The target is a protein from Actinomycetes, annotated as a putative nucleic-acid-binding protein with a PIN domain. The sequence used here may be just one domain of it.

Target sequence: MRQEEFNQLIGYRLKEVQSLLRSRMEEVLRPLGITVAQYVCLEILKSTPGASNAELARQAFVTRQTMNMLLRGLQERSLIERAEQAPEVARYRPCSQ

The site is mostly helical and mixes hydrophobic side chains with polar and charged ones. The binder is a 72-residue minibinder with three helices.

Starting binder: MTREEWLKAQFSKSDIKRLKRDAEENLFWLVLIILATSDDDDDDDDEEDRKELEELQKEVFIVIDELDKVLE

All structures and changes in binding described here come from computation, not from experiment. Each variant is made by swapping binder residues in the parent, the best design so far, and is compared with that parent.

What does N26→W do in the binder's second helix?

Prediction: The swap is deleterious. Binder N26 hydrogen-bonds to the backbone of target L14 and rests against target Q18, whereas the variant cannot be placed reliably. Tryptophan is probably too bulky to reproduce that close polar contact.

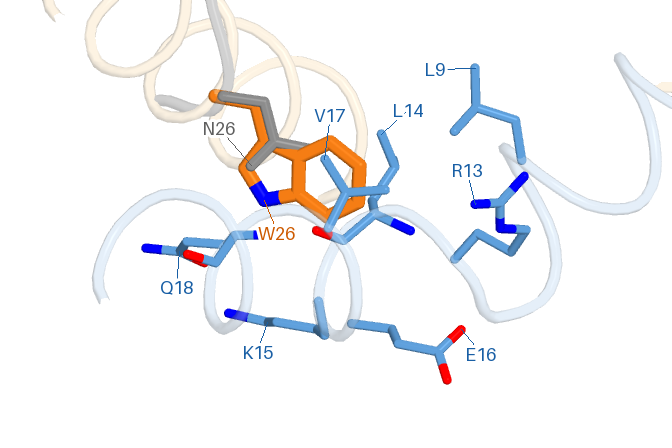
N26→W overlaid on the parent's pose near target L14 and Q18, with the old side chain gray, the new one orange and target residues blue. Throughout, dashed lines are the polar contacts of just the one model drawn; the text goes by what most predictions agree on, which may be fewer bonds.

How does L32→I fare, farther along that helix?

Prediction: It destabilizes the complex. The parent's L32 lies against target V40 and E43, and with isoleucine the binding arrangement becomes uncertain. The two side chains are equal in size, so branching next to the backbone may be the difficulty.

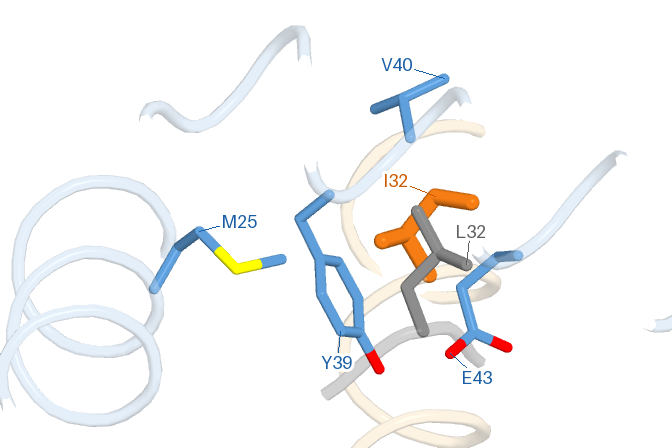
L32→I beside target M25, Y39, V40 and E43.

What about N26→K?

Prediction: This is a poorer binder, with no dependable pose. Lysine is flexible, but it is also charged and longer than asparagine. Together with the tryptophan result, this suggests that a short amide suits the approach to the backbone of target L14.

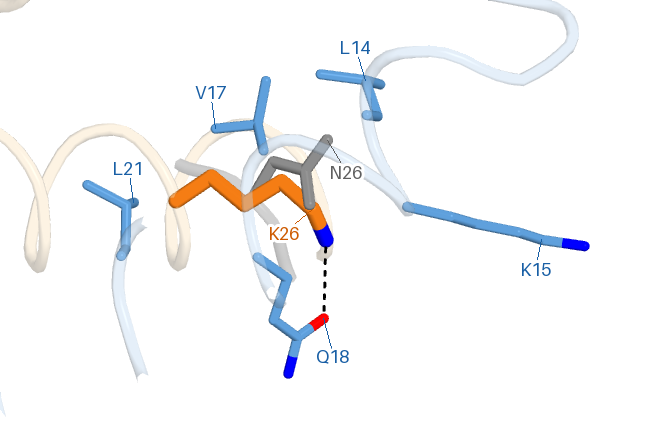
N26→K near target L14, K15 and Q18.

What happens when D22→W and E66→I are combined?

Prediction: The pair is strongly deleterious. In the parent, D22 touches target L14 and forms a salt bridge with target K15, while E66 in helix 3 meets target F6. The variant's placement is unresolved. Removing the charge partner of K15 is a plausible cause, but either swap could be responsible.

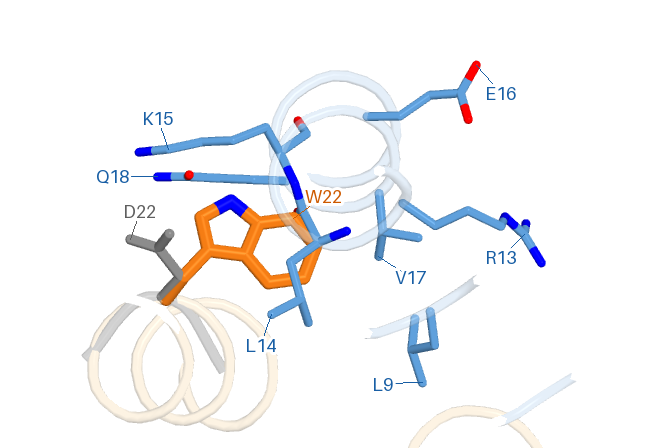
D22→W superimposed on the parent's pose, near target L14, K15 and Q18.

How does F11→I, in the loop after helix 1, affect the complex?

Prediction: The complex is destabilized. Binder F11 leans on target I10, and the isoleucine variant has no trustworthy pose. Hydrophobicity alone seems insufficient here, perhaps because the contact needs the reach of a ring.

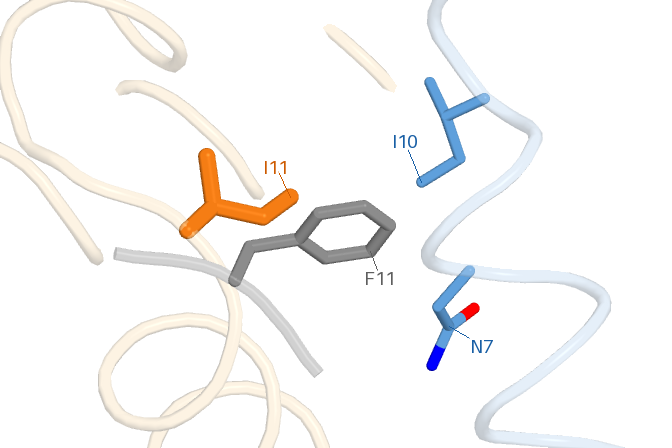
F11→I beside target N7 and I10.

What follows from the neighboring helix 2 swaps F28→M and W29→L?

Prediction: Together they are beneficial, and this variant becomes the parent. Binder M28 keeps the contact with target V40, while L29 keeps target L21 and gives up V36. Elsewhere, binder R3 gains a hydrogen bond to target Q3, and binder N26 reaches target L21. Slimmer side chains may let the helix settle better, though their separate effects are unknown.

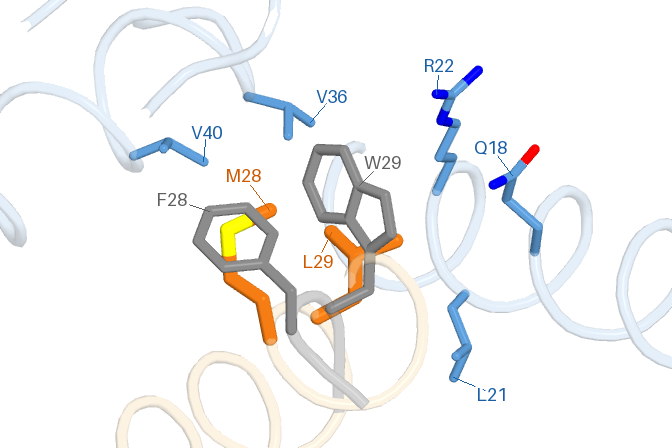
F28→M and W29→L among target L21, R22, V36 and V40.

What is the combined effect of R3→M, L30→I and E52→A, one in each helix?

Prediction: The result is a much poorer binder, whose position on the target is uncertain. The parent's R3 hydrogen-bonds to target Q3 and the backbone of M1, which a methionine side chain cannot replicate. Binder L30 touches target L21, and E52 has no lasting target contact. The loss cannot be assigned to any one swap.

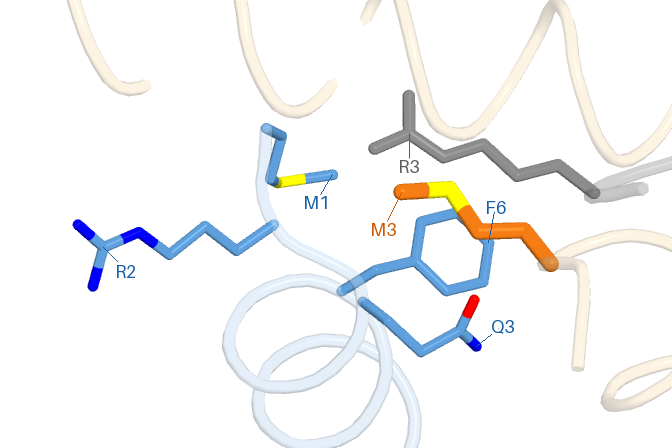
R3→M near target M1, Q3 and F6.

How does L32→F compare with the parent?

Prediction: It is deleterious. Binder L32 now contacts target M25, Y39, V40 and E43. Phenylalanine leaves E43 and reaches target V28, L29 and V36, and binder L29 picks up target M25. However, binder R3, N26 and M28 lose their respective contacts with target Q3, L21 and V40. The ring may win local packing by displacing the rest of the interface.

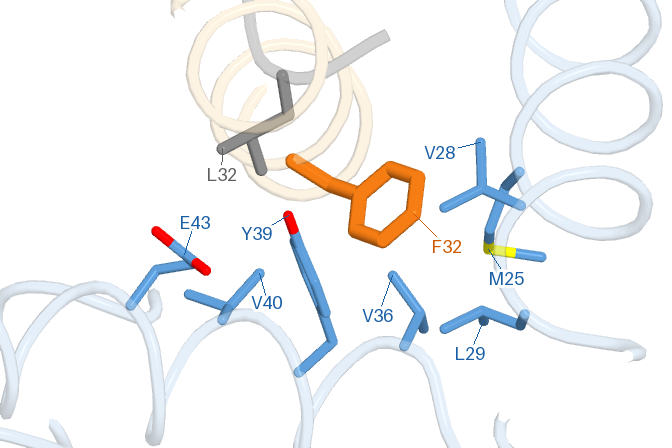
L32→F among target M25, V28, L29, V36, Y39 and V40.

What does the loop swap F11→Y do?

Prediction: It stabilizes the complex and is carried forward. Tyrosine keeps an aromatic ring against target I10, and binder E25 gains a contact with target F61. No hydrogen bond from the new hydroxyl to the target appears, so the local contacts do not explain the gain.

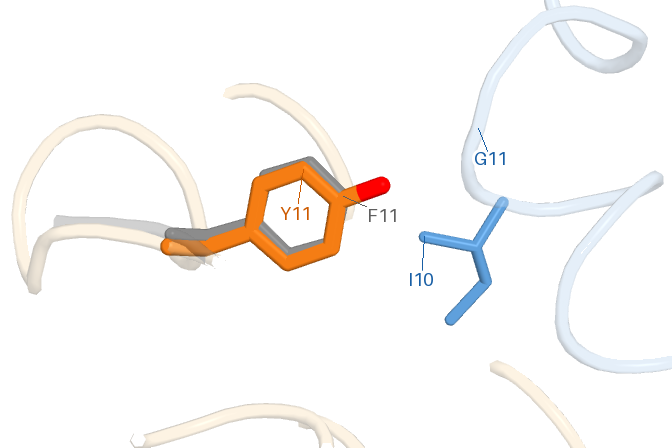
F11→Y beside target I10 and G11.

What if Y11→V is paired with L19→W?

Prediction: The complex is greatly destabilized. Both parent residues touch target I10, and L19, in helix 2, also touches target L14. No convincing arrangement emerges for the variant. Shrinking one side chain could leave a gap, and enlarging the other could crowd the same patch.

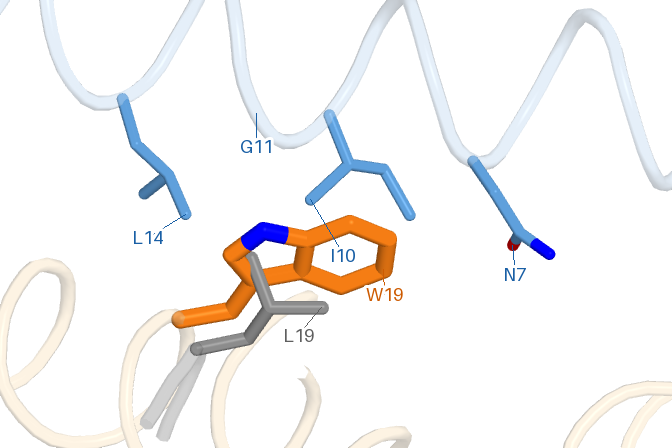
L19→W near target I10, G11 and L14.

How does A23→G fare in helix 2?

Prediction: It gives a poorer binder. The methyl group of binder A23 sits against target L14, which glycine only grazes. Lost packing and glycine's weaker preference for helices may both contribute.

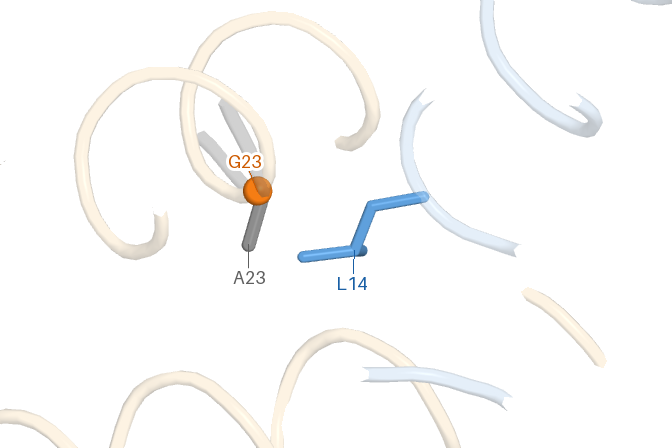
A23→G beside target L14.

What is the effect of R3→Y in helix 1?

Prediction: It is strongly deleterious. Arginine lies along target F6 while donating hydrogen bonds to target Q3 and the M1 backbone. With tyrosine, the binder has no well-defined placement. A rigid ring with a hydroxyl probably cannot replace arginine's flexible stem and branched set of donors.

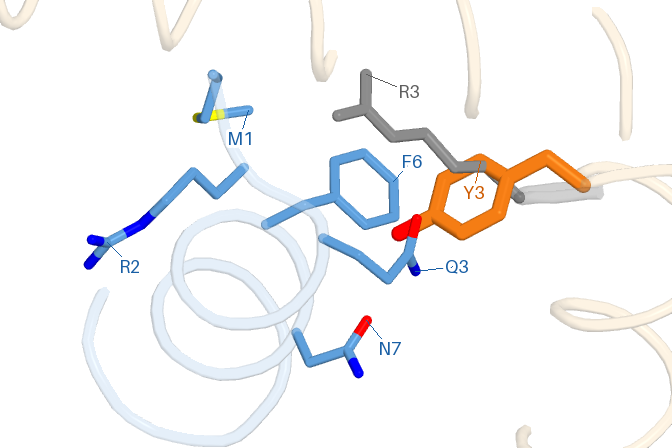
R3→Y overlaid on the parent's pose, near target M1, Q3 and F6.

What does the charge reversal E25→R do in helix 2?

Prediction: It destabilizes the complex. Binder E25 forms a salt bridge with target R22, hydrogen-bonds to target Q18 and touches target F61. Arginine still contacts Q18 and F61 but makes neither polar bond, and it may also be repelled by R22.

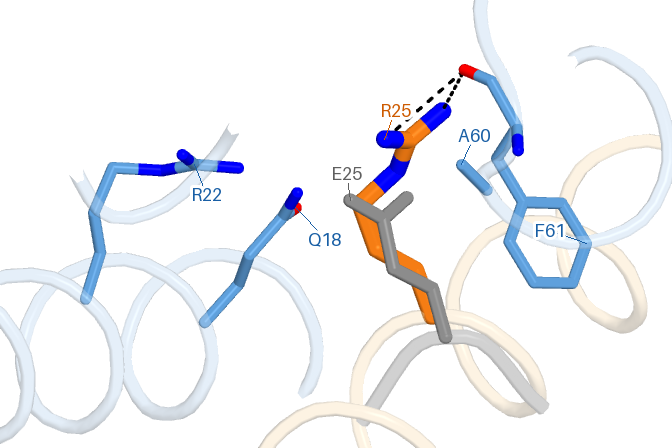
E25→R among target Q18, R22 and F61.

How about A36→L, toward the end of helix 2?

Prediction: This is a better binder, and it becomes the parent. Alanine only skims target V28 and Y39, whereas leucine nestles against both and against target L29. The larger side chain appears to fill a hydrophobic space that a methyl group leaves open.

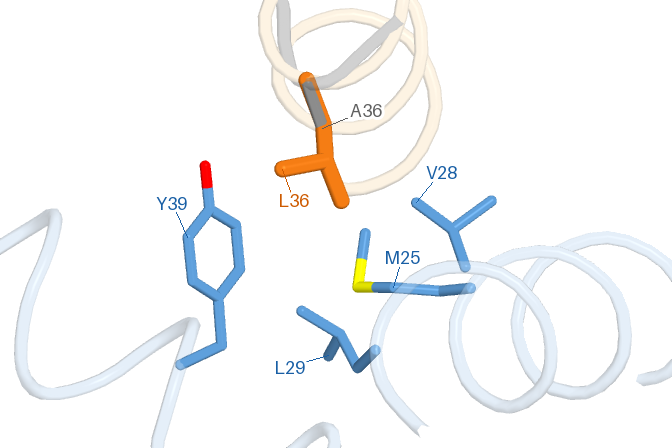
A36→L beside target V28, L29 and Y39.

What happens with L29→M in the binder?

Prediction: The swap is strongly deleterious. Leucine contacts target L21, and methionine extends to target Q18 and R22 as well. Binder N26 also gains target V17, but binder R21, E24 and E25 all lose touch with target F61. Separation from that loop residue may outweigh the added contacts.

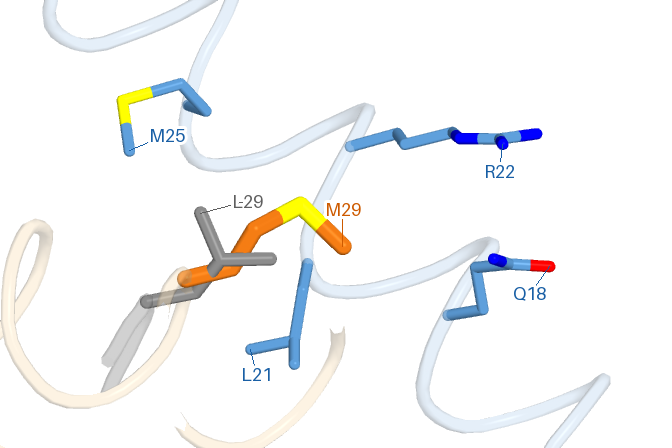
L29→M among target Q18, L21 and R22.

How do L19→F, E25→R and V63→E behave together?

Prediction: They make a far poorer binder, without a reliable pose. In the parent, L19 meets target I10, E25 pairs with target R22, and V63 in helix 3 sits against target F6, L9 and I10. E25→R is already deleterious alone in an earlier parent. Placing a charge in the hydrophobic patch around position 63 is probably costly too, although that effect is not isolated.

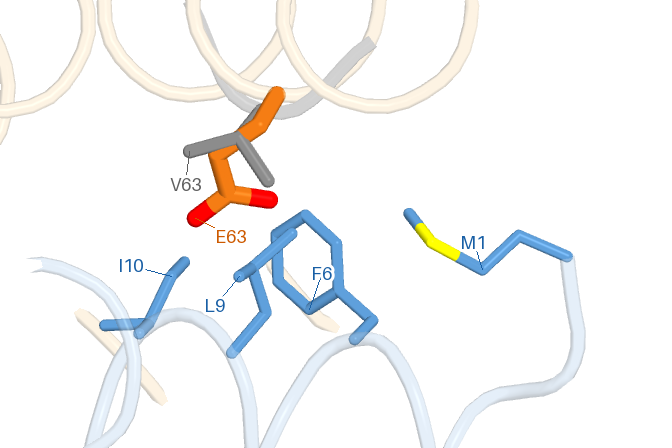
V63→E superimposed on the parent's pose, near target F6, L9 and I10.

What comes of Q10→N, E24→K and D49→E?

Prediction: The combination is beneficial, and all three swaps are kept. Binder position 10 has no persistent target contact before or after, and position 24 touches target F61 either way. In helix 3, D49 scarcely reaches target R24, while the longer E49 lies against it and forms a salt bridge. Binder W6 and L67 also regain contact with target I10. The salt bridge is an appealing explanation, but no variant tests it alone.

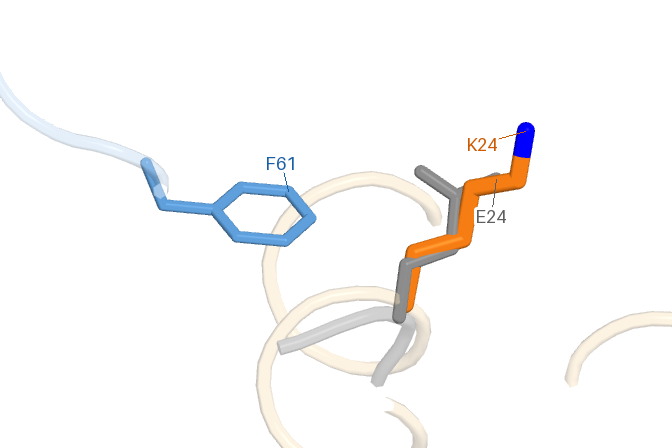
E24→K beside target F61.

What do R21→Y and T37→I do in helix 2?

Prediction: They stabilize the complex and pass into the parent. Binder Y21 contacts target F61 as arginine does, and I37, like threonine, only brushes target V28. Pairing two aromatic rings may help, but the contacts are essentially unchanged and do not reveal which swap matters.

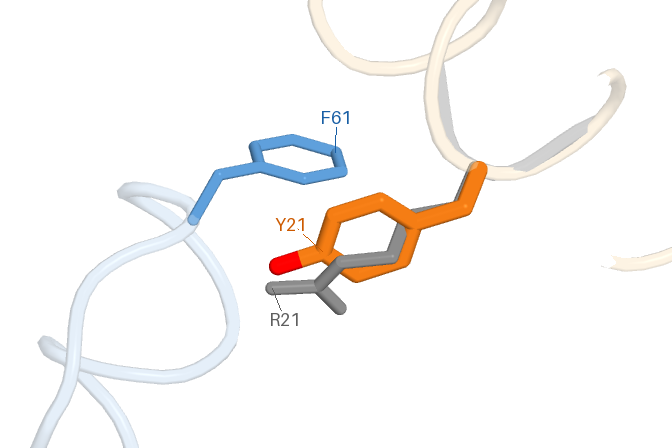
R21→Y beside target F61.

How does E25→W fare?

Prediction: It greatly destabilizes the complex. Tryptophan touches target V40 in place of glutamate's partners, target Q18, R22 and F61. Binder L29 also loses target R22, and binder L32 trades its backbone hydrogen bond with target Y39 for a packing contact. As with arginine here, losing glutamate's polar bonds is a likely cause.

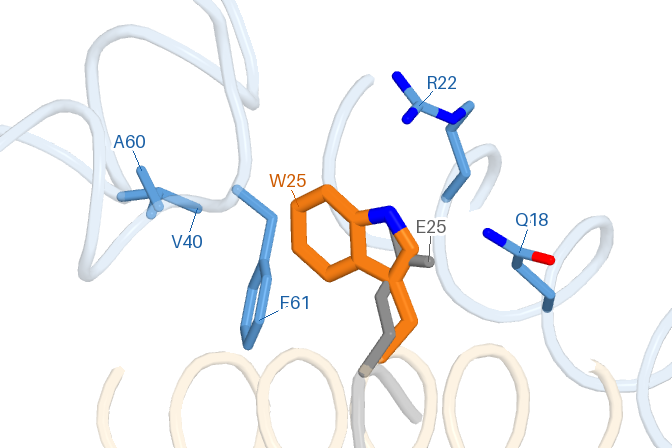
E25→W among target Q18, R22, V40 and F61.

The best design overall is the variant that adds R21→Y and T37→I. It also carries Q10→N, F11→Y, E24→K, F28→M, W29→L, A36→L and D49→E. It is a far better predicted binder than the start, and its interface is modelled with confidence.

Final binder: MTREEWLKANYSKSDIKRLKYDAKENLMLLVLIILLISDDDDDDDDEEERKELEELQKEVFIVIDELDKVLE

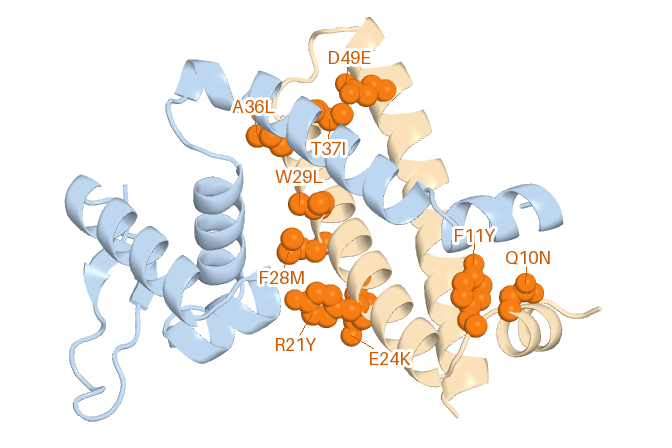
The final complex, with the target pale blue, the binder pale orange and side chains that differ from the start shown as orange spheres.

Near the target's N-terminus, the predictions favor arginine at binder position 3 to hydrogen-bond with target M1 and Q3. They also favor an aromatic ring at binder position 11 against target I10, with tyrosine the best of those tried. Binder W6, L7, V63 and L67 supply hydrophobic cover for target F6 and I10, though none is tested alone.

Along helix 2, they favor alanine at 23 and asparagine at 26 against target L14, and glutamate at 25 for target Q18 and R22. Leucine suits binder positions 29, 32 and 36, which face target L21, V40 and V28, respectively. Support for other features comes only from combined swaps: binder D22 and E49 opposite target K15 and R24, and binder Y21, K24 and M28 around target F61.

The predictions argue against trading the hydrogen-bonding side chains at binder positions 3, 25 and 26 for aromatic rings, placing positive charge at 25 or 26, and using glycine at 23 or isoleucine at 11 or 32. They also disfavor methionine at 29 and phenylalanine at 32, which gain nearby contacts while others are lost. Extra hydrophobic bulk is predicted to help where it appears to fill open space and leaves the rest of the interface intact, as at position 36.